Client: The target is the tail terminator from Paenibacillaceae: MDMTAAVAALLREEYPECVVLTGEPGAGGSTPKPFIELRELSGSRQSMLGRRYRRQALLVLRYVPAEAPSPTPENAVSGMTDRLYSLMVSVALPGGGLLKGSGMSHERVDGTLLFKWGAAYDGIEVGQEPPLMRSLQEEVVTNG

The starting nanobody, numbered sequentially along its chain, is: EVQLVESGGGLVQAGGSLRLSCVASGIISSDSRMAWYRQPPGNERDWVATIEGGSTAYADSVKGRFTVSRDNAKNTLYLQMNSLEPEDTATYYCWDQEHRIWGQGTLVTVSS

Co-folded model of the target and the binder:
Amino acid sequence: MDMTAAVAALLREEYPECVVLTGEPGAGGSTPKPFIELRELSGSRQSMLGRRYRRQALLVLRYVPAEAPSPTPENAVSGMTDRLYSLMVSVALPGGGLLKGSGMSHERVDGTLLFKWGAAYDGIEVGQEPPLMRSLQEEVVTNG
Amino acid sequence: EVQLVESGGGLVQAGGSLRLSCVASGIISSDSRMAWYRQPPGNERDWVATIEGGSTAYADSVKGRFTVSRDNAKNTLYLQMNSLEPEDTATYYCWDQEHRIWGQGTLVTVSS
């Protein structure tokens, strides 16, 4: 499952006026404002008992507001900040289930918003059956 | 290499209608996000309407007057503009999210 794709889909549905970009910025003409650049800043995968693993990722959302008098860019950034903290608490996966957000923080840089969002999920390695009796599954830690 | 070409702009009196077309020169996925923007003289480009996978959304200033639609067989995005107002005067641009490209624009002038 691609966490970046799931977050991008959510943002596109919630903010139809906002272009949501994943991957490297294009070299061509300007992206229409407002826009969000979304990328995975870091990630890890740790093996756990019984072929279980934990995947963690930290995403960065860079929001560039429209240059309009109402709302002003600064007010647009403030509004988006509040919305993202609320919206990103949980993110629906395409196949069902939810990713709980963790470690959310923000900065304002030159009239733009940088919003960091972390999530973790546990998975099972494909290819072999689990042991005959599963040990108690460790509690999933989804908050940073 | 995909290119977008807008057409259908022109001079129209207030209260009139125009239909804009945006033809893609290459394949664009049927579920991809496409949008219309407009740039009034001397101003920034403003979002007008978006279509993605059958869902549509509109800026408040055009709701009820403008309709975005898409003919995937013709690789064409449309914008039907009704009850046009002088404030709708702008160059209208098509945007394709999949390829991150703009068209060259088509000018709409609404006289009072």

Consultant: All structures and outcomes here come from computer prediction, not from an assay.

Client: Binder Gln97, in CDR3, hydrogen-bonds to the backbone of target Val20. Does Gln97Glu gain or lose affinity?

Consultant: It gains predicted affinity and becomes the parent, the design the next swap is made on and compared with. Glu97 keeps that bond, packs against target Val19 and forms a salt bridge with target Arg12. The new charge pair probably explains the gain.

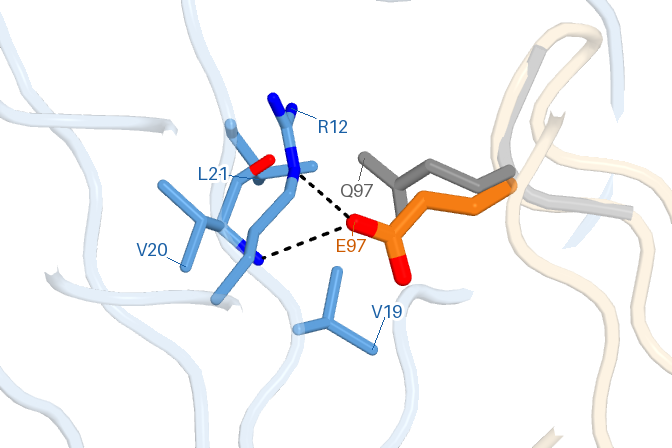
Gln97Glu near target Arg12, Val19, Val20 and Leu21, with the old side chain gray, the new one orange and the target blue. These views use one predicted model apiece and draw its polar contacts as dashes; some don't hold up in repeat predictions, and the text doesn't count them.

Client: Binder Ser32 in CDR1 has no stable contact, and His99 in CDR3 grazes target Gly26. Does Ser32Ala/His99Asn undermine the parent?

Consultant: No, it is predicted to build on it, and both swaps carry forward. Neither new residue steadily touches the target, although binder Arg33 picks up a bond to target Arg12's backbone. The contacts give no clear explanation, and neither swap can be credited alone.

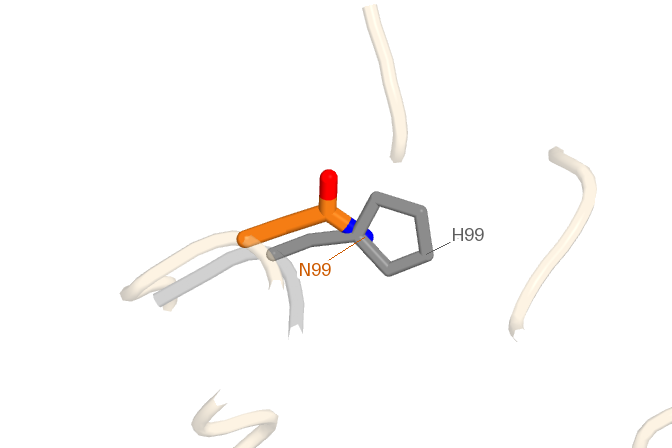
His99Asn, with no target residue near enough to draw.

Client: Binder Thr50 in CDR2 bonds to target Pro16's backbone. Arg100 in CDR3 lies against target Leu21 and bonds to the backbone of Thr22 and Glu24. Does Thr50Ser/Arg100Val hurt or help?

Consultant: It hurts predicted binding badly, leaving no reliable placement. Valine cannot make arginine's side-chain hydrogen bonds, a plausible cause, but the loss of threonine's methyl group may also matter.

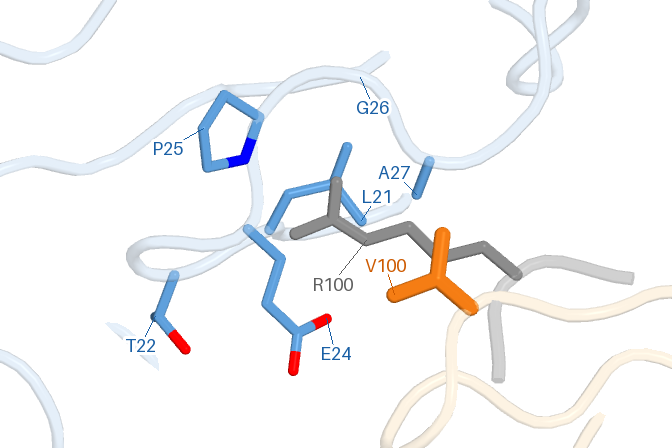
Arg100Val beside the target stretch from Leu21 to Ala27.

Client: Binder Arg33 in CDR1 bonds to the backbone of target Arg12, Tyr15, Pro16 and Cys18, and packs on Arg12 and Pro16. What does Arg33Gln do to affinity?

Consultant: Predicted affinity falls sharply, and the binding position becomes uncertain. Glutamine is shorter and neutral, so it probably cannot replace an arginine that donates hydrogen bonds to several backbone carbonyls.

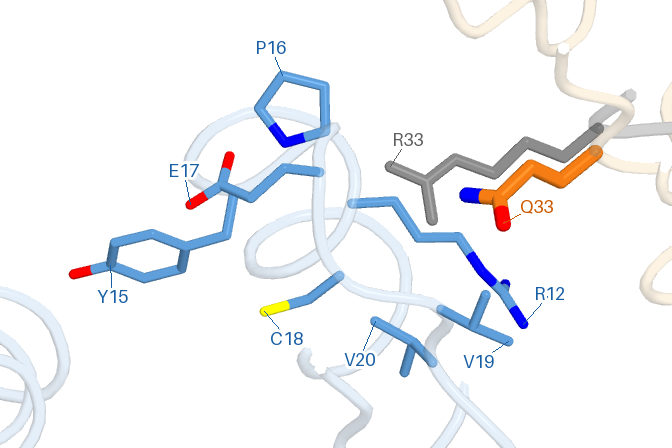
Arg33Gln near target Arg12 and Tyr15 through Val20.

Client: The same Arg33 also sits close to the like charge of target Arg12. Does Arg33Leu undermine the parent?

Consultant: Yes, severely in the prediction, with no dependable complex. Leucine removes the like charge but has no side-chain donors, suggesting that the backbone bonds outweigh any repulsion.

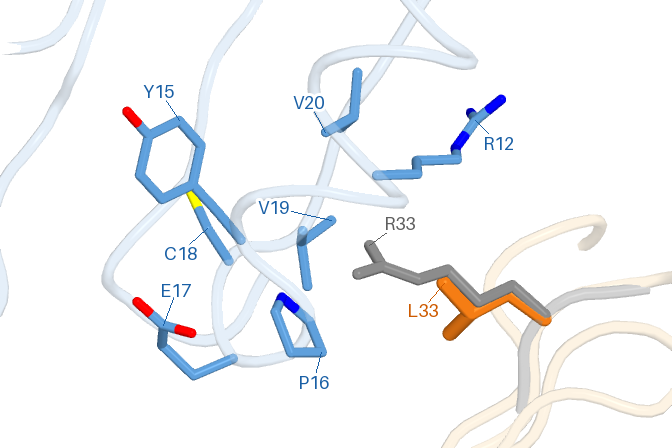
Arg33Leu, overlaid on the parent's pose, near target Arg12 and Tyr15 through Val20.

Client: Binder Glu52 in CDR2 only brushes target Arg12. Does Glu52Arg hurt or help?

Consultant: Neither; predicted binding is about level, and the parent stays. Arg52 packs against target Arg12 and bonds to its backbone, close to its like charge, while binder Arg33 loses those same contacts. One arginine seems simply to take over from the other.

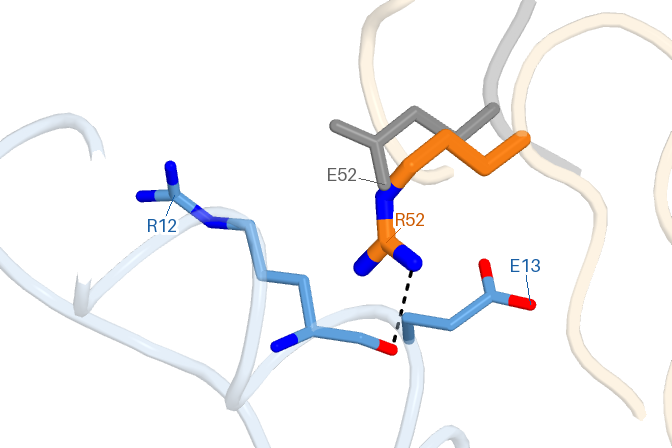
Glu52Arg beside target Arg12 and Glu13.

Client: Binder Ala57 in CDR2 rests on target Pro16, while Glu97 engages target Arg12, Val19 and Val20. Does Ala57Leu/Glu97Met gain or lose affinity?

Consultant: It loses a great deal of predicted affinity, and no convincing pose emerges. Methionine cannot form the salt bridge, and leucine may crowd Pro16. Either swap could be responsible.

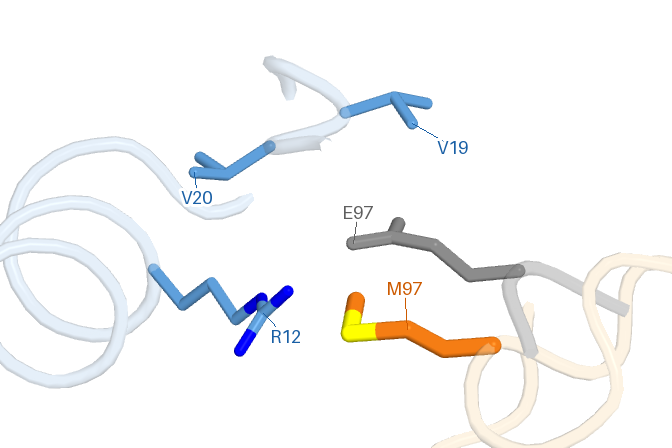
Glu97Met near target Arg12, Val19 and Val20.

Client: Binder Thr50 still holds target Pro16, and Arg100 holds target Leu21, Thr22 and Glu24. Does Thr50Val/Arg100Glu undermine that?

Consultant: Yes, predicted binding is far weaker, with no settled orientation. Valine lacks threonine's hydroxyl, and glutamate puts a negative charge where arginine donates hydrogen bonds. Both could cost backbone bonds, but their effects cannot be separated.

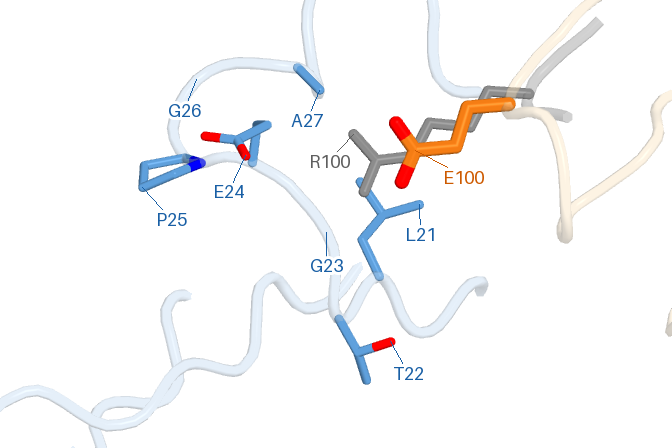
Arg100Glu beside target Leu21 through Ala27.

Client: Does Arg100Ala alone, at that contact with target Leu21, Thr22 and Glu24, hurt or help?

Consultant: It hurts greatly in the prediction. Ala100 only skims target Leu21 and Gly26, and the backbone bonds disappear. This isolates Arg100, whose reach and donors appear necessary. Its loss could also account for both paired results, so those say little about Thr50.

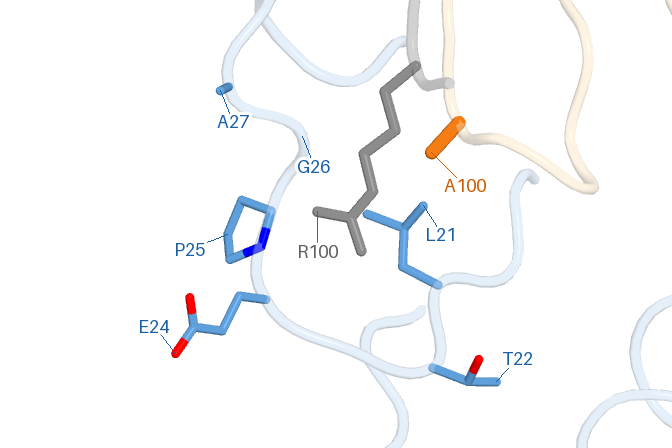
Arg100Ala near target Leu21, Thr22 and Glu24 through Ala27.

Client: Back at binder Glu52, with its faint touch on target Arg12, how does Glu52Asn affect affinity?

Consultant: It gains predicted affinity and becomes the parent. Asn52 lightly touches target Arg12 and Glu13, both in a helix, while binder Arg33 stops packing on target Pro16. A shorter, neutral side chain may sit more comfortably beside Glu13, though these slight contacts hardly explain the gain.

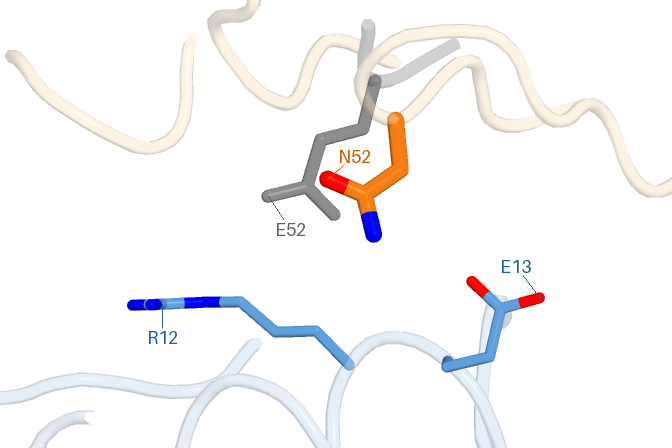
Glu52Asn beside target Arg12 and Glu13.

Client: Binder Glu97 pairs with target Arg12 and packs on Val19. Does Glu97Asp undermine the parent?

Consultant: Yes, by a wide predicted margin. Asp97 loses the salt bridge and merely grazes target Val19 and Val20. It keeps the charge but is one methylene shorter, so reach appears to matter too.

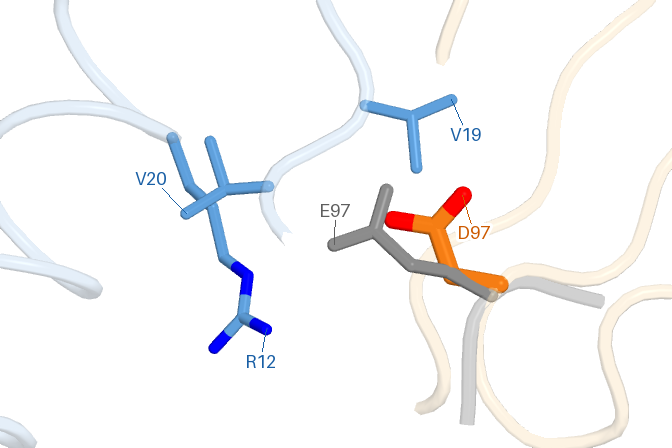
Glu97Asp near target Arg12, Val19 and Val20.

Client: Binder Arg33 still bonds to the backbone of target Arg12, Tyr15, Pro16 and Cys18. Does Arg33Lys hurt or help?

Consultant: It hurts predicted binding, though less than glutamine or leucine does. Lys33 bonds to the same target residues and packs on Arg12 and Pro16, so the contacts do not explain the drop. Arginine's broad, flat guanidinium group may offer better geometry than lysine's single amine.

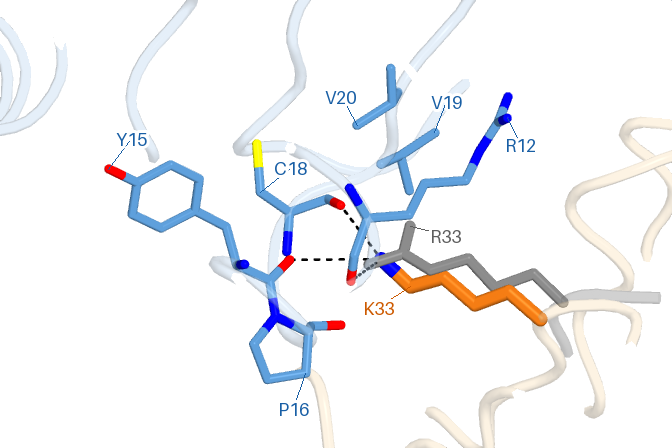
Arg33Lys among target Arg12, Tyr15, Pro16, Cys18, Val19 and Val20.

Client: Binder Asn52 sits lightly against target Arg12 and Glu13. Does Asn52Gln gain or lose affinity?

Consultant: It loses predicted affinity. Gln52 brushes only Arg12, and binder Thr50 stops packing on target Pro16. Both side chains are amides, so neutrality alone is not enough; asparagine's shorter length may fit better.

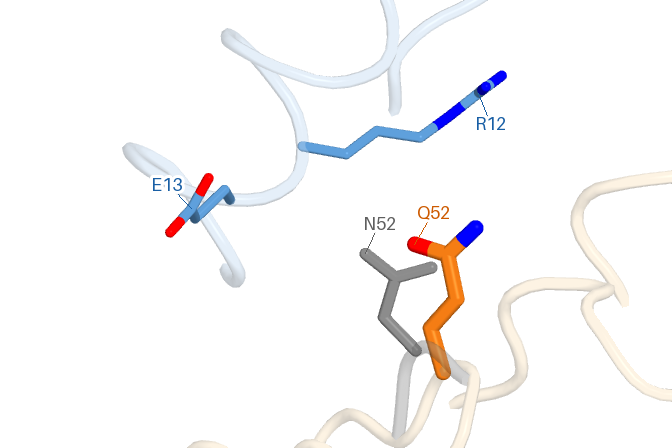
Asn52Gln beside target Arg12 and Glu13.

Client: Binder Trp95 in CDR3 packs against target Val19, Thr31 and Pro32. Does Trp95Asn undermine the parent?

Consultant: Yes, predicted binding collapses and the nanobody has no trustworthy placement. A small polar side chain probably cannot cover the largely nonpolar surface that the indole ring spans.

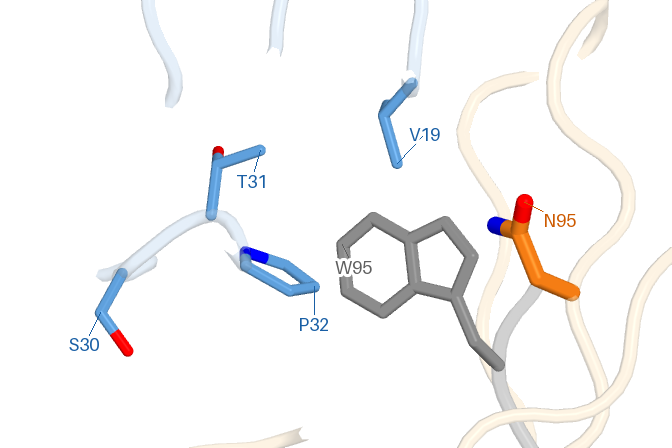
Trp95Asn near target Val19, Ser30, Thr31 and Pro32.

Client: Does Arg33His, at the binder's link to the backbone of target Arg12, Tyr15, Pro16 and Cys18, hurt or help?

Consultant: It hurts heavily in the prediction. His33 makes only glancing contact with Arg12, and the backbone bonds are gone. The short, mostly neutral ring seems unable to reach what arginine and lysine can.

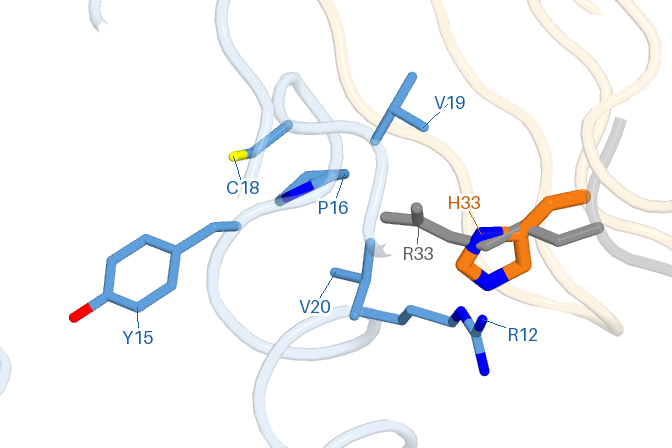
Arg33His among target Arg12, Tyr15, Pro16, Cys18, Val19 and Val20.

Client: Binder Thr50 packs on target Pro16 and bonds to its backbone. What does Thr50Arg do to affinity?

Consultant: It loses much of the predicted affinity. Arg50 keeps the Pro16 contacts and adds a bond to target Arg12's backbone, but binder Arg33 loses its bonds to target Arg12, Tyr15 and Pro16. The two arginines apparently compete for the same carbonyls.

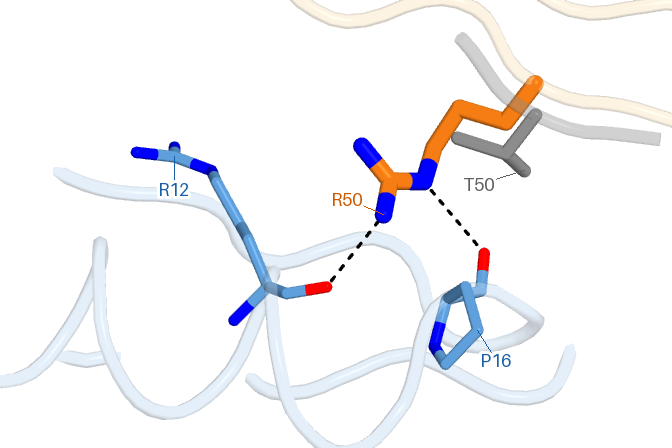
Thr50Arg beside target Arg12 and Pro16.

Client: Which design comes out best overall?

Consultant: The one carrying Ser32Ala/Glu52Asn/Gln97Glu/His99Asn, which has a confidently modelled interface and is predicted to bind far better than the start: EVQLVESGGGLVQAGGSLRLSCVASGIISSDARMAWYRQPPGNERDWVATINGGSTAYADSVKGRFTVSRDNAKNTLYLQMNSLEPEDTATYYCWDEENRIWGQGTLVTVSS

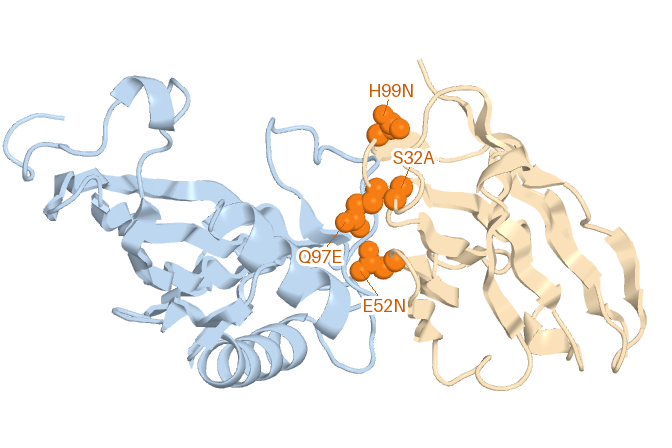
The final complex, with the target pale blue, the binder pale orange and the changed side chains as orange spheres.

Client: What does this target want from a binder?

Consultant: The predictions favor long hydrogen-bond donors against its exposed backbone: binder Arg33 at target Arg12, Tyr15, Pro16 and Cys18, and binder Arg100 at target Thr22 and Glu24. They also favor an acid long enough to reach target Arg12, as Glu97 is, and a large aromatic such as Trp95 across target Val19, Thr31 and Pro32. Compact Thr50 suits target Pro16, and asparagine does best of the residues tried at binder position 52.

Around these, binder Trp47 and Ala57 rest on target Pro16, binder Tyr37 and Trp102 on target Pro32, and binder Ser55 bonds to target Glu13, though none is tested alone.

The predictions argue against shortening the side chains at binder positions 33, 95, 97 or 100, even where the charge is kept, and against adding an arginine that displaces Arg33. A new contact seems to be worth little when it costs an existing one.